Our target is a LuxR family transcriptional regulator from Christensenella.

Here is its sequence: MDSQKKKELIAGYKERKISGGVYMITNTKTGMRLLAAETNLEGSKNKFDFCIKTNLCSYPKLQEEWKRYGAQAFTFEVLDEIEKKDAQTLSSFQEDLEGLLSLRRAQYPQSSLY

And here is the minibinder we start from: SIRRKRRRVLILIRYLFSRDPASFDAEAQAVFREGKRVIARKFPKLVRAARRDDEEEFEREYEVLMRLIELLMRVLKELER

Here is the predicted structure of the unmutated complex.
């Protein structure tokens, strides 16, 4: 890791931010995808990691295939990350997230979306 | 930089809204139209931020709007193949 990248990693660590965004959970055995928008991506990732660790799926739309293919079939990916501005209302932030989610879903065949 | 970024957004919106991919099936056309509606609803917020000379609000609106434009451009590219 070069000095420039190390400085950037340290700066990012010192300035912790809570961001919302759009994420995608993929069943790698079937190609099916769950897309969702959340105001707290760290919480979203923590929920997914907990489901993997315990093998207890808390996503209703995934439960049948989770049982069939196992937790290891599923992956989690952040597609978009945006930070809520302090002056921005929660409702306005949620509207931005819904717009992003709508266009992200459009990038995939409807038959592949949970 | 506000004026330059606003002009860039307008050029991209004009390009997107001039496309009529007639070969789309009904579902694909509905998706593309919805994307244009989302962008059209968002663009006035960028214009208002520019009028107020509110750089922080403008940059926030610009970031979101450019992401929406980029995503719709990708949809258009796939549908015109």
């Amino acid at each position: 890791m070069d000095s420039q990248k190390k400085k950037e990693l340290i700066a990012g660590y010192k300035e912790r931010k809570i961001s919302g965004g759009v994420y995608m959970i993929t069943n790698t055995k079937t190609g099916m995808r769950l897309l969702a928008a959340e105001t707290n991506l760290e919480g979203s990732k923590n929920k997914f990691d907990f489901c993997i660790k315990t093998n207890l799926c808390s996503y209703p739309k995934l439960q049948e295939e989770w049982k069939r293919y196992g937790a290891q079939a599923f992956t989690f990916e952040v597609l978009d990350e945006i930070e809520k501005k302090d002056a921005q209302t929660l409702s306005s932030f949620q509207e931005d997230l819904e717009g992003l989610l709508s266009l992200r879903r459009a990038q995939y065949p409807q038959s592949s979306l949970y | 930089s506000i004026r330059r970024k606003r002009r860039r957004v307008l050029i991209l919106i004009r390009y997107l809204f001039s496309r009529d991919p007639a070969s789309f099936d009904a579902e694909a056309q509905a998706v593309f139209r919805e994307g244009k509606r989302v962008i059209a609803r968002k663009f006035p917020k960028l214009v208002r931020a520019a009028r107020r000379d509110d750089e922080e609000e403008f940059e926030r609106e610009y970031e979101v709007l450019m992401r929406l434009i980029e995503l719709l451009m990708r949809v258009l590219k796939e549908l015109e193949r």

The structures are all computed rather than measured, so take every effect on binding as a prediction.

## Variant 1: Arg60→Ile

We evaluate Arg60→Ile in the binder's third helix, and the prediction is strongly unfavorable. The arginine rests against target Lys85 and hydrogen bonds to target Gln88. Isoleucine cannot make that bond, which may be why this variant has no reliable placement on the target.

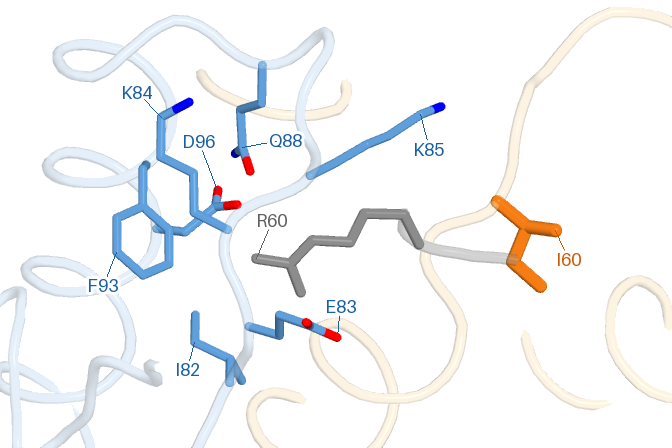
Arg60→Ile on the earlier pose, with the old side chain gray, the new one orange, and target residues, including Lys85 and Gln88, blue. Dashes in these pictures mark polar contacts in a single prediction; the text goes by what most predictions agree on, which may be fewer bonds.

## Variant 2: Arg41→Lys

The predicted effect of Arg41→Lys, judged against the best design so far, is neutral. Either side chain only grazes target Glu95 from helix 2. Binder Val75 loses contact with target Ala106 at no apparent cost, and we keep the starting design.

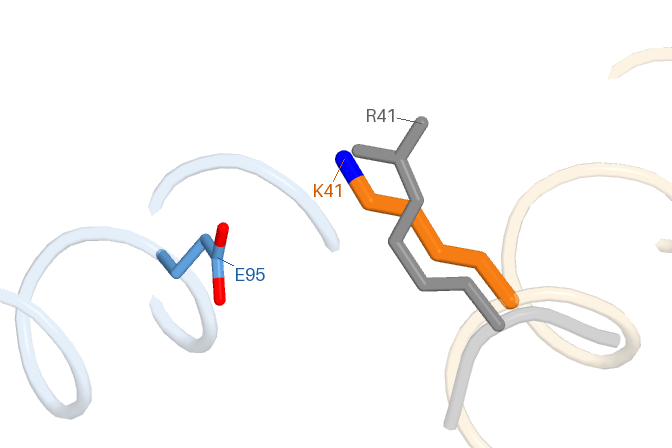
Arg41→Lys beside target Glu95.

## Variant 3: Arg60→Lys

The substitution is Arg60→Lys, and the computed verdict is destabilizing for binding. Lysine keeps the charge, yet the docking becomes uncertain. Perhaps the bond to target Gln88 needs arginine's longer reach.

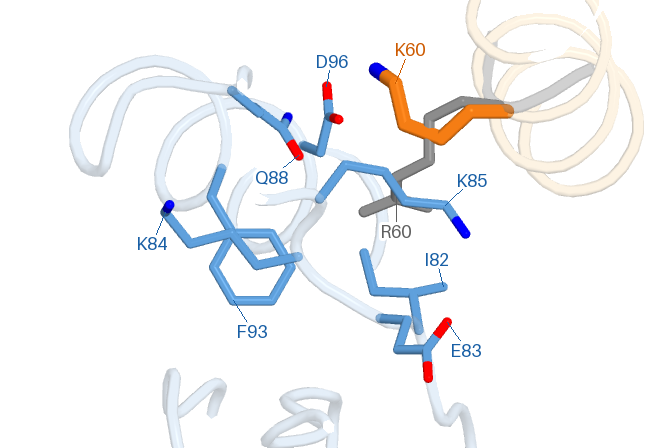
Arg60→Lys near target Lys85 and Gln88.

## Variant 4: Glu57→Ala and Val64→Leu

Together, Glu57→Ala and Val64→Leu are expected to impair binding. On binder helix 3, Glu57 has no lasting contact, while Val64 lies against target Asp96. The variant finds no convincing fit, and we cannot say which substitution is responsible.

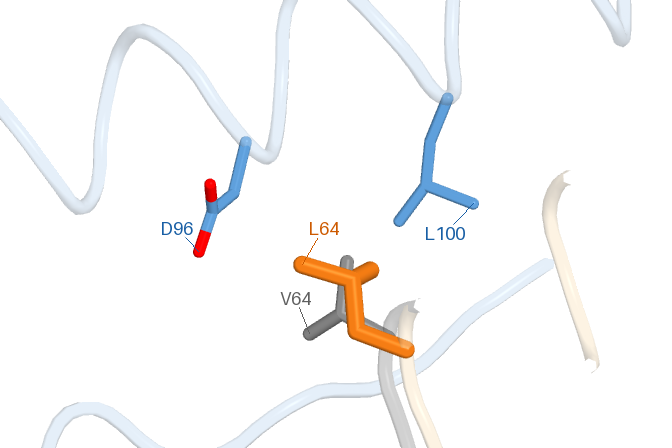
Val64→Leu with target Asp96 and Leu100.

## Variant 5: Arg60→Lys and Arg74→His

With Arg60→Lys and Arg74→His in place, the binder is predicted to underperform the best design so far. Histidine could ease repulsion between binder Arg74 and target Arg104, but the placement is unreliable, as it is with Lys60 alone.

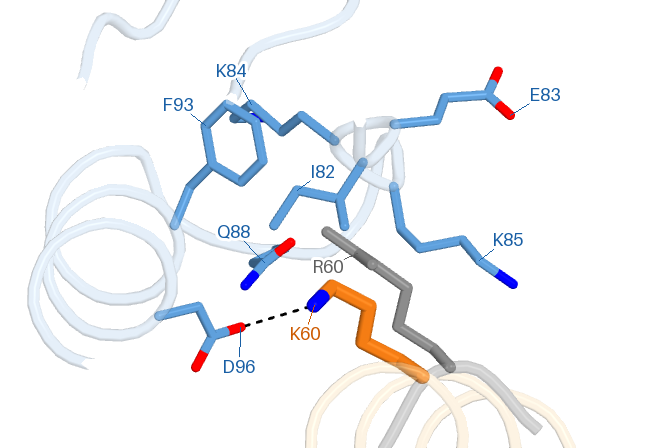
Arg60→Lys among target residues including Lys85, Gln88 and Phe93.

## Variant 6: Glu27→Gln and Val64→Gln

We assess Glu27→Gln with Val64→Gln, and the computed call is strongly favorable. On helix 2, binder position 27 sheds its charge and moves from target Gln110 to Gln107, Tyr108 and Pro109. Position 64 still touches target Asp96 and adds a hydrogen bond to its backbone, something valine's side chain cannot do.

The binder also shifts. Its Val31 reaches target Gln107, and its Glu34 hydrogen bonds to target Ser102. Its Leu68 leaves target Leu103, while its Arg67 gives up a salt bridge with target Asp80 but escapes the like charge of target Arg104. Neither substitution can take the credit alone, and we carry both forward.

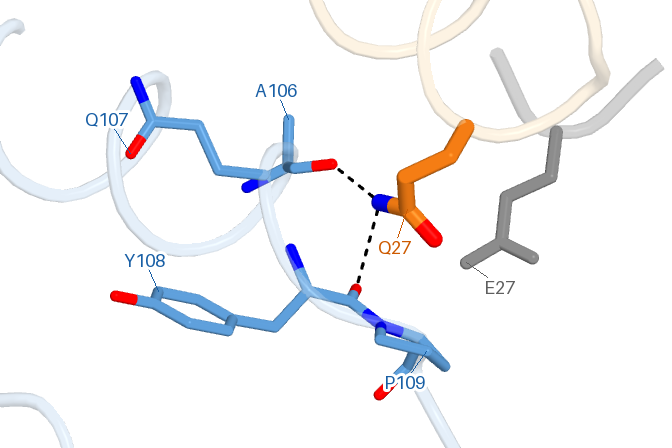
Glu27→Gln in the new pose, with target Ala106, Gln107, Tyr108 and Pro109.

## Variant 7: Val38→Leu

Judged against that new design, the modeled effect of Val38→Leu is an improvement. From helix 2, valine touches target Gly99, while leucine also reaches target Leu103. Glycine leaves room on a helix surface, and the longer hydrophobic side chain plausibly fills it better.

The pose moves again. Binder Lys42 switches its salt bridge from target Asp96 to Glu95, which also hydrogen bonds with binder Gln64. Binder Val31 trades target Ala106 for Leu103, and binder Glu34 loses its bond to target Ser102. We keep Leu38.

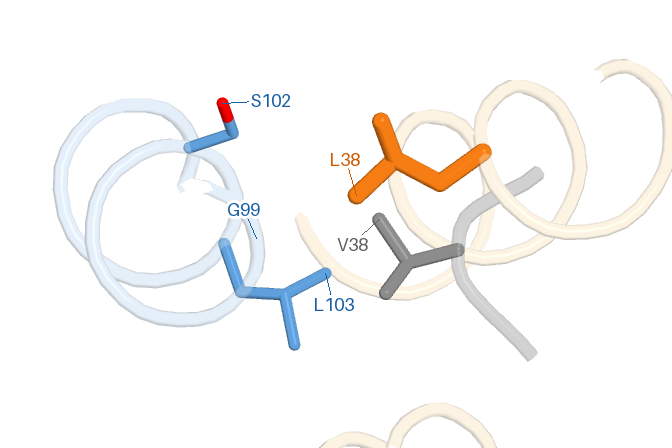
Val38→Leu with target Gly99, Ser102 and Leu103.

## Variant 8: Leu71→Asp

For Leu71→Asp, the predicted verdict is severely destabilizing for binding. This helix 3 leucine sits against target Asp96 and Leu100. Aspartate would remove hydrophobic contact and put one negative charge beside another, a likely reason no dependable pose emerges.

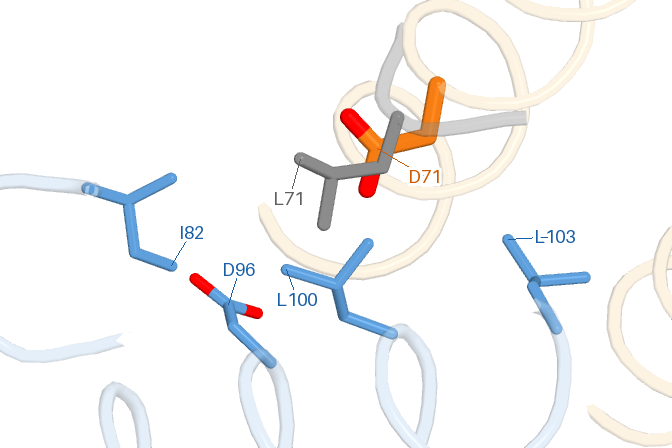
Leu71→Asp on the earlier pose, near target Asp96, Leu100 and Leu103.

## Variant 9: Glu63→Asp and Leu72→Ala

Glu63→Asp with Leu72→Ala probably impairs binding, according to the prediction. Binder position 63 has no persistent contact either way, while position 72 loses its hold on target Leu103. That lost packing on helix 3 is the likelier cause, though it is not tested alone.

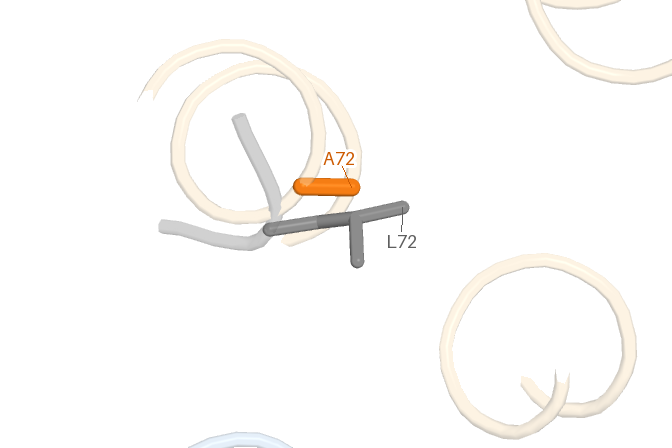
Leu72→Ala in the new pose, with no target residue close enough to draw.

## Variant 10: Val47→Lys

With Val47→Lys in place, the binder is predicted to match the best design so far. Neither side chain engages the target from this part of helix 2, and valine stays.

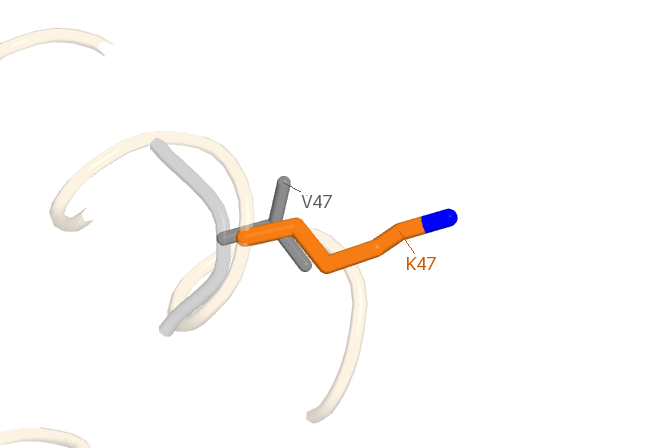
Val47→Lys, with no target residue near enough to show.

## Variant 11: Arg60→Ile

We evaluate Arg60→Ile on the current design, and the computed call is neutral. Binder Arg60 no longer has a regular partner, which may explain why a once costly substitution is now tolerated. Isoleucine settles against target Lys85, Ala87 and Gln88, and the binder shifts. Among other exchanges, its Arg41 replaces its Lys42 in the salt bridge to target Glu95, and its Leu38 leaves target Leu103. We retain arginine.

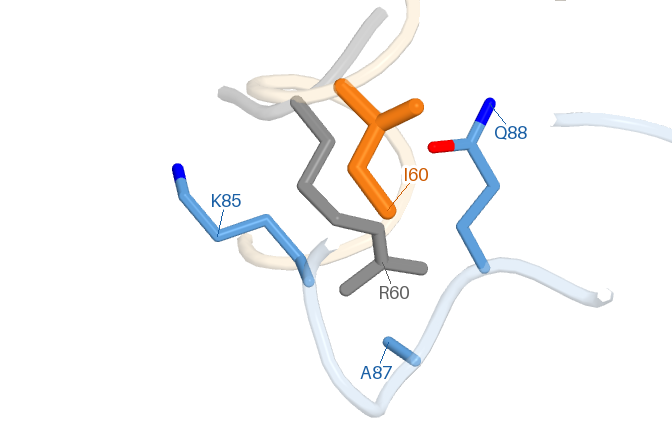
Arg60→Ile in the new pose, with target Lys85, Ala87 and Gln88.

## Variant 12: Glu34→His and Glu78→Ile

The effect of Glu34→His with Glu78→Ile is a large reduction in predicted binding. Binder Glu34 lies across target Ser102, Leu103 and Ala106. Binder Glu78 forms a salt bridge with target Arg104, despite sitting near target Asp80. Replacing both leaves the docking unresolved, and we cannot divide the blame.

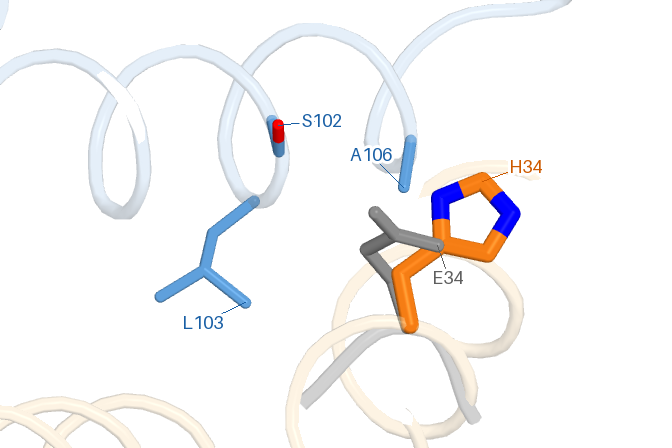
Glu34→His on the earlier pose, with target Ser102, Leu103 and Ala106.

## Variant 13: Glu34→Thr

Here the substitution is Glu34→Thr alone, and the modeled verdict is strongly destabilizing for binding. No clear pose remains. Threonine is short, branched and uncharged, and may be unable to span target Ser102, Leu103 and Ala106 from helix 2 as glutamate does.

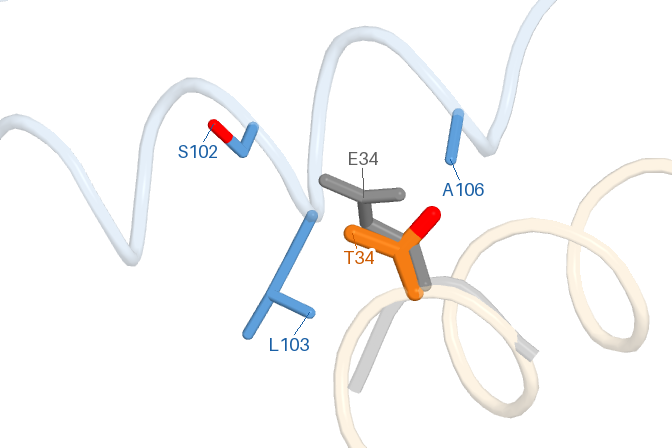
Glu34→Thr on the earlier pose, facing target Ser102, Leu103 and Ala106.

## Variant 14: Leu72→Ala and Arg74→Ser

Leu72→Ala with Arg74→Ser is expected to impair binding greatly. Binder Leu72 contacts target Leu103, whereas binder Arg74 only brushes target Asp80, Glu81, Ile82 and Leu100. With both shortened, the placement is uncertain. The loss exceeds that of variant 9, and those faint arginine contacts do not readily explain why.

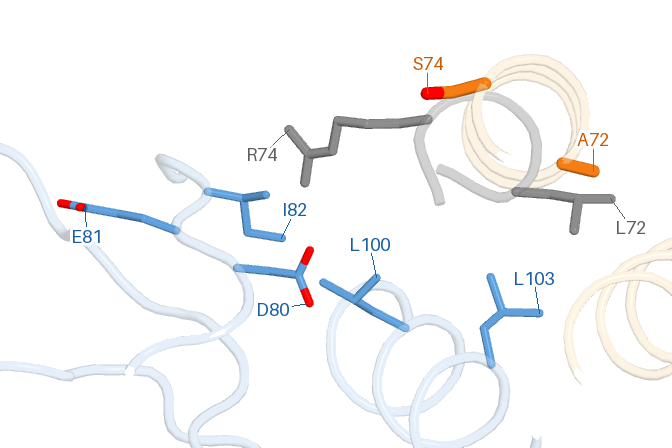
Leu72→Ala and Arg74→Ser on the earlier pose, with target Asp80, Glu81, Ile82, Leu100 and Leu103.

## Variant 15: Arg67→Asp

With Arg67→Asp, the binder is predicted to fall far below the best design so far. This helix 3 arginine hydrogen bonds to target Ser92 and lies against target Asp96 in a salt bridge. Reversing the charge presumably turns attraction into repulsion, and no trustworthy fit is found.

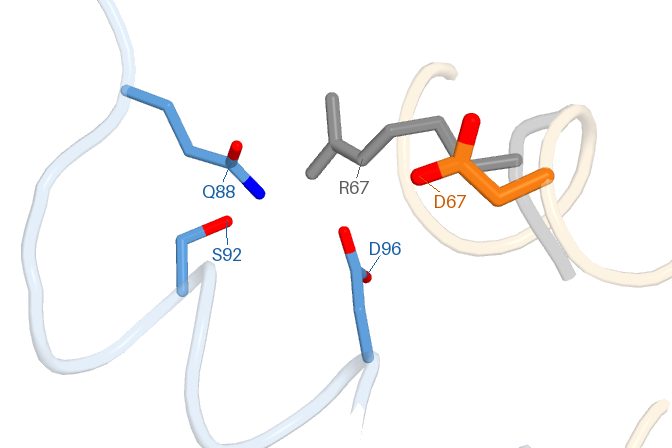
Arg67→Asp on the earlier pose, with target Gln88, Ser92 and Asp96.

## Variant 16: Gln27→Leu

We test Gln27→Leu, and the prediction is highly unfavorable. Binder Gln27 leans on target Gln107, while the leucine variant cannot be placed with confidence. A polar amide may suit that neighbor better, though this contact hardly explains so large a loss.

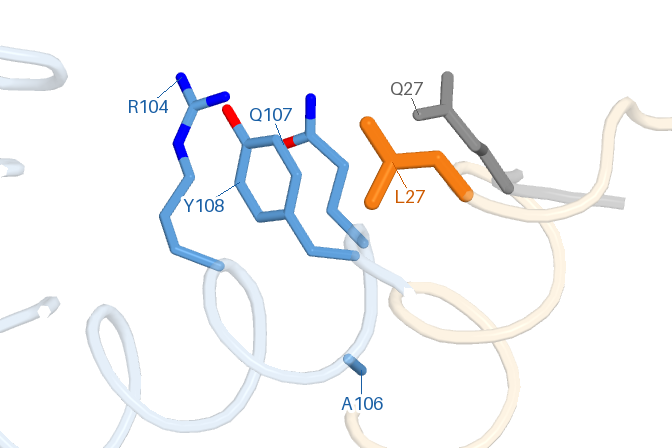
Gln27→Leu on the earlier pose, near target Gln107 and Tyr108.

## Variant 17: Glu34→Ser

Against the best design so far, Glu34→Ser brings a steep reduction in computed binding. The pose becomes doubtful, as with threonine. Serine is polar too, so the patch at target Ser102, Leu103 and Ala106 seems to need glutamate's length, its charge, or both.

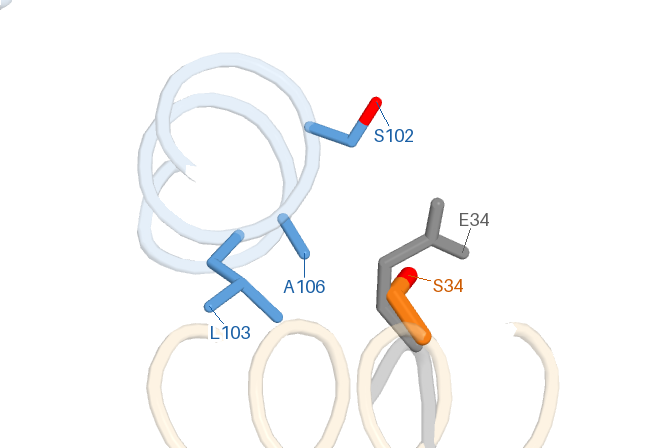
Glu34→Ser on the earlier pose, beside target Ser102, Leu103 and Ala106.

## Variant 18: Gln64→Phe and Arg67→Lys

For Gln64→Phe with Arg67→Lys, the predicted verdict is destabilizing for binding. Binder position 64 exchanges hydrogen bonds to target Ser92 and Glu95 for packing against target Asp96 and Leu100. Position 67 leaves target Ser92 and Asp96 for Ile82. As the binder shifts, its Val31 and Leu38 lose target Leu103. New contacts along helix 2 apparently fail to compensate.

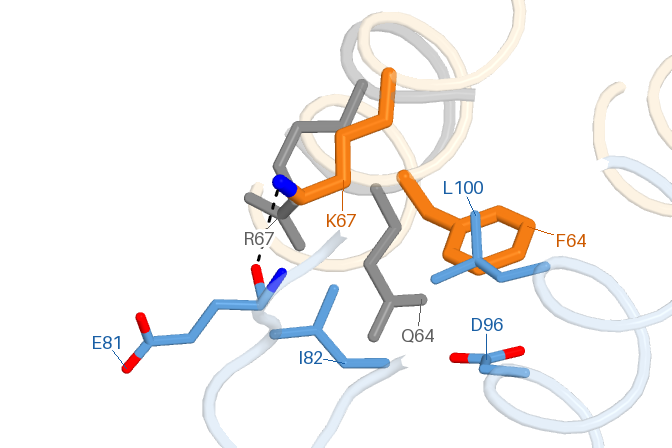
Gln64→Phe and Arg67→Lys in the new pose, with target Glu81, Ile82, Asp96 and Leu100.

## Variant 19: Glu56→Asp and Arg67→Lys

Glu56→Asp with Arg67→Lys is expected to weaken binding sharply. Both charges are preserved, yet the variant has no settled pose. Binder Glu56 makes no sustained contact, so we may suspect that lysine cannot bridge target Ser92 and Asp96 as arginine does, although Lys67 is never tested alone.

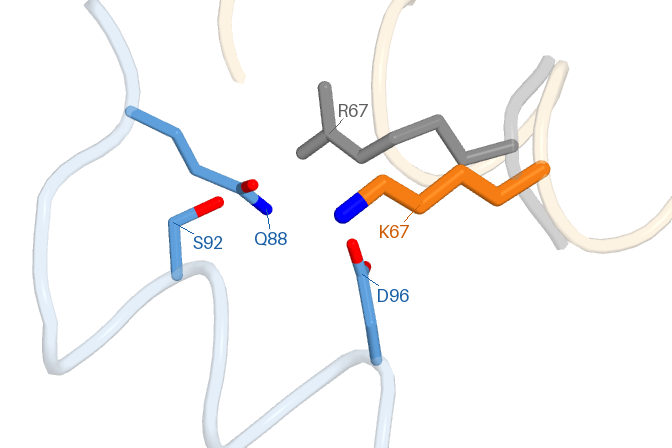
Arg67→Lys on the earlier pose, with target Gln88, Ser92 and Asp96.

## What this target wants

The best design overall is variant 7, which carries Glu27→Gln, Val38→Leu and Val64→Gln and is predicted to bind far better than the start, with a confidently modeled interface.

Here is its sequence: SIRRKRRRVLILIRYLFSRDPASFDAQAQAVFREGKRLIARKFPKLVRAARRDDEEEFEREYEQLMRLIELLMRVLKELER

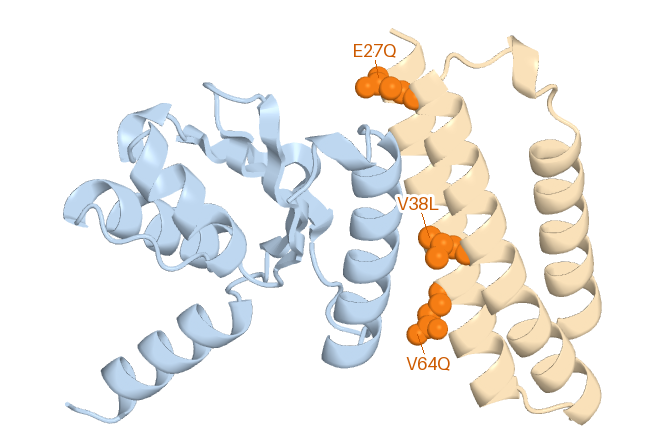
The final complex, with the target pale blue, the binder pale orange, and the side chains that differ from the start as orange spheres.

The predictions favor a hydrophobic center, with binder Val31, Leu38, Leu71 and Leu72 covering target Gly99, Leu100 and Leu103. Beside it, they prefer glutamate at binder position 34 and glutamine at 27, the latter facing target Gln107. Binder Val75 and Leu79 add packing, and binder Glu78 pairs with target Arg104.

Around target Ser92, Glu95 and Asp96, they favor long hydrogen bond donors and positive charge, supplied by binder Gln64, Arg67 and Lys42.

They disfavor aspartate at binder position 67 or 71, short polar side chains at 34, and leucine at 27. Alanine at 72 and lysine at 67 also look risky, though we see them only in paired substitutions. And binder position 60 reminds us that these preferences depend on the pose, so when the binder moves, look at its contacts again.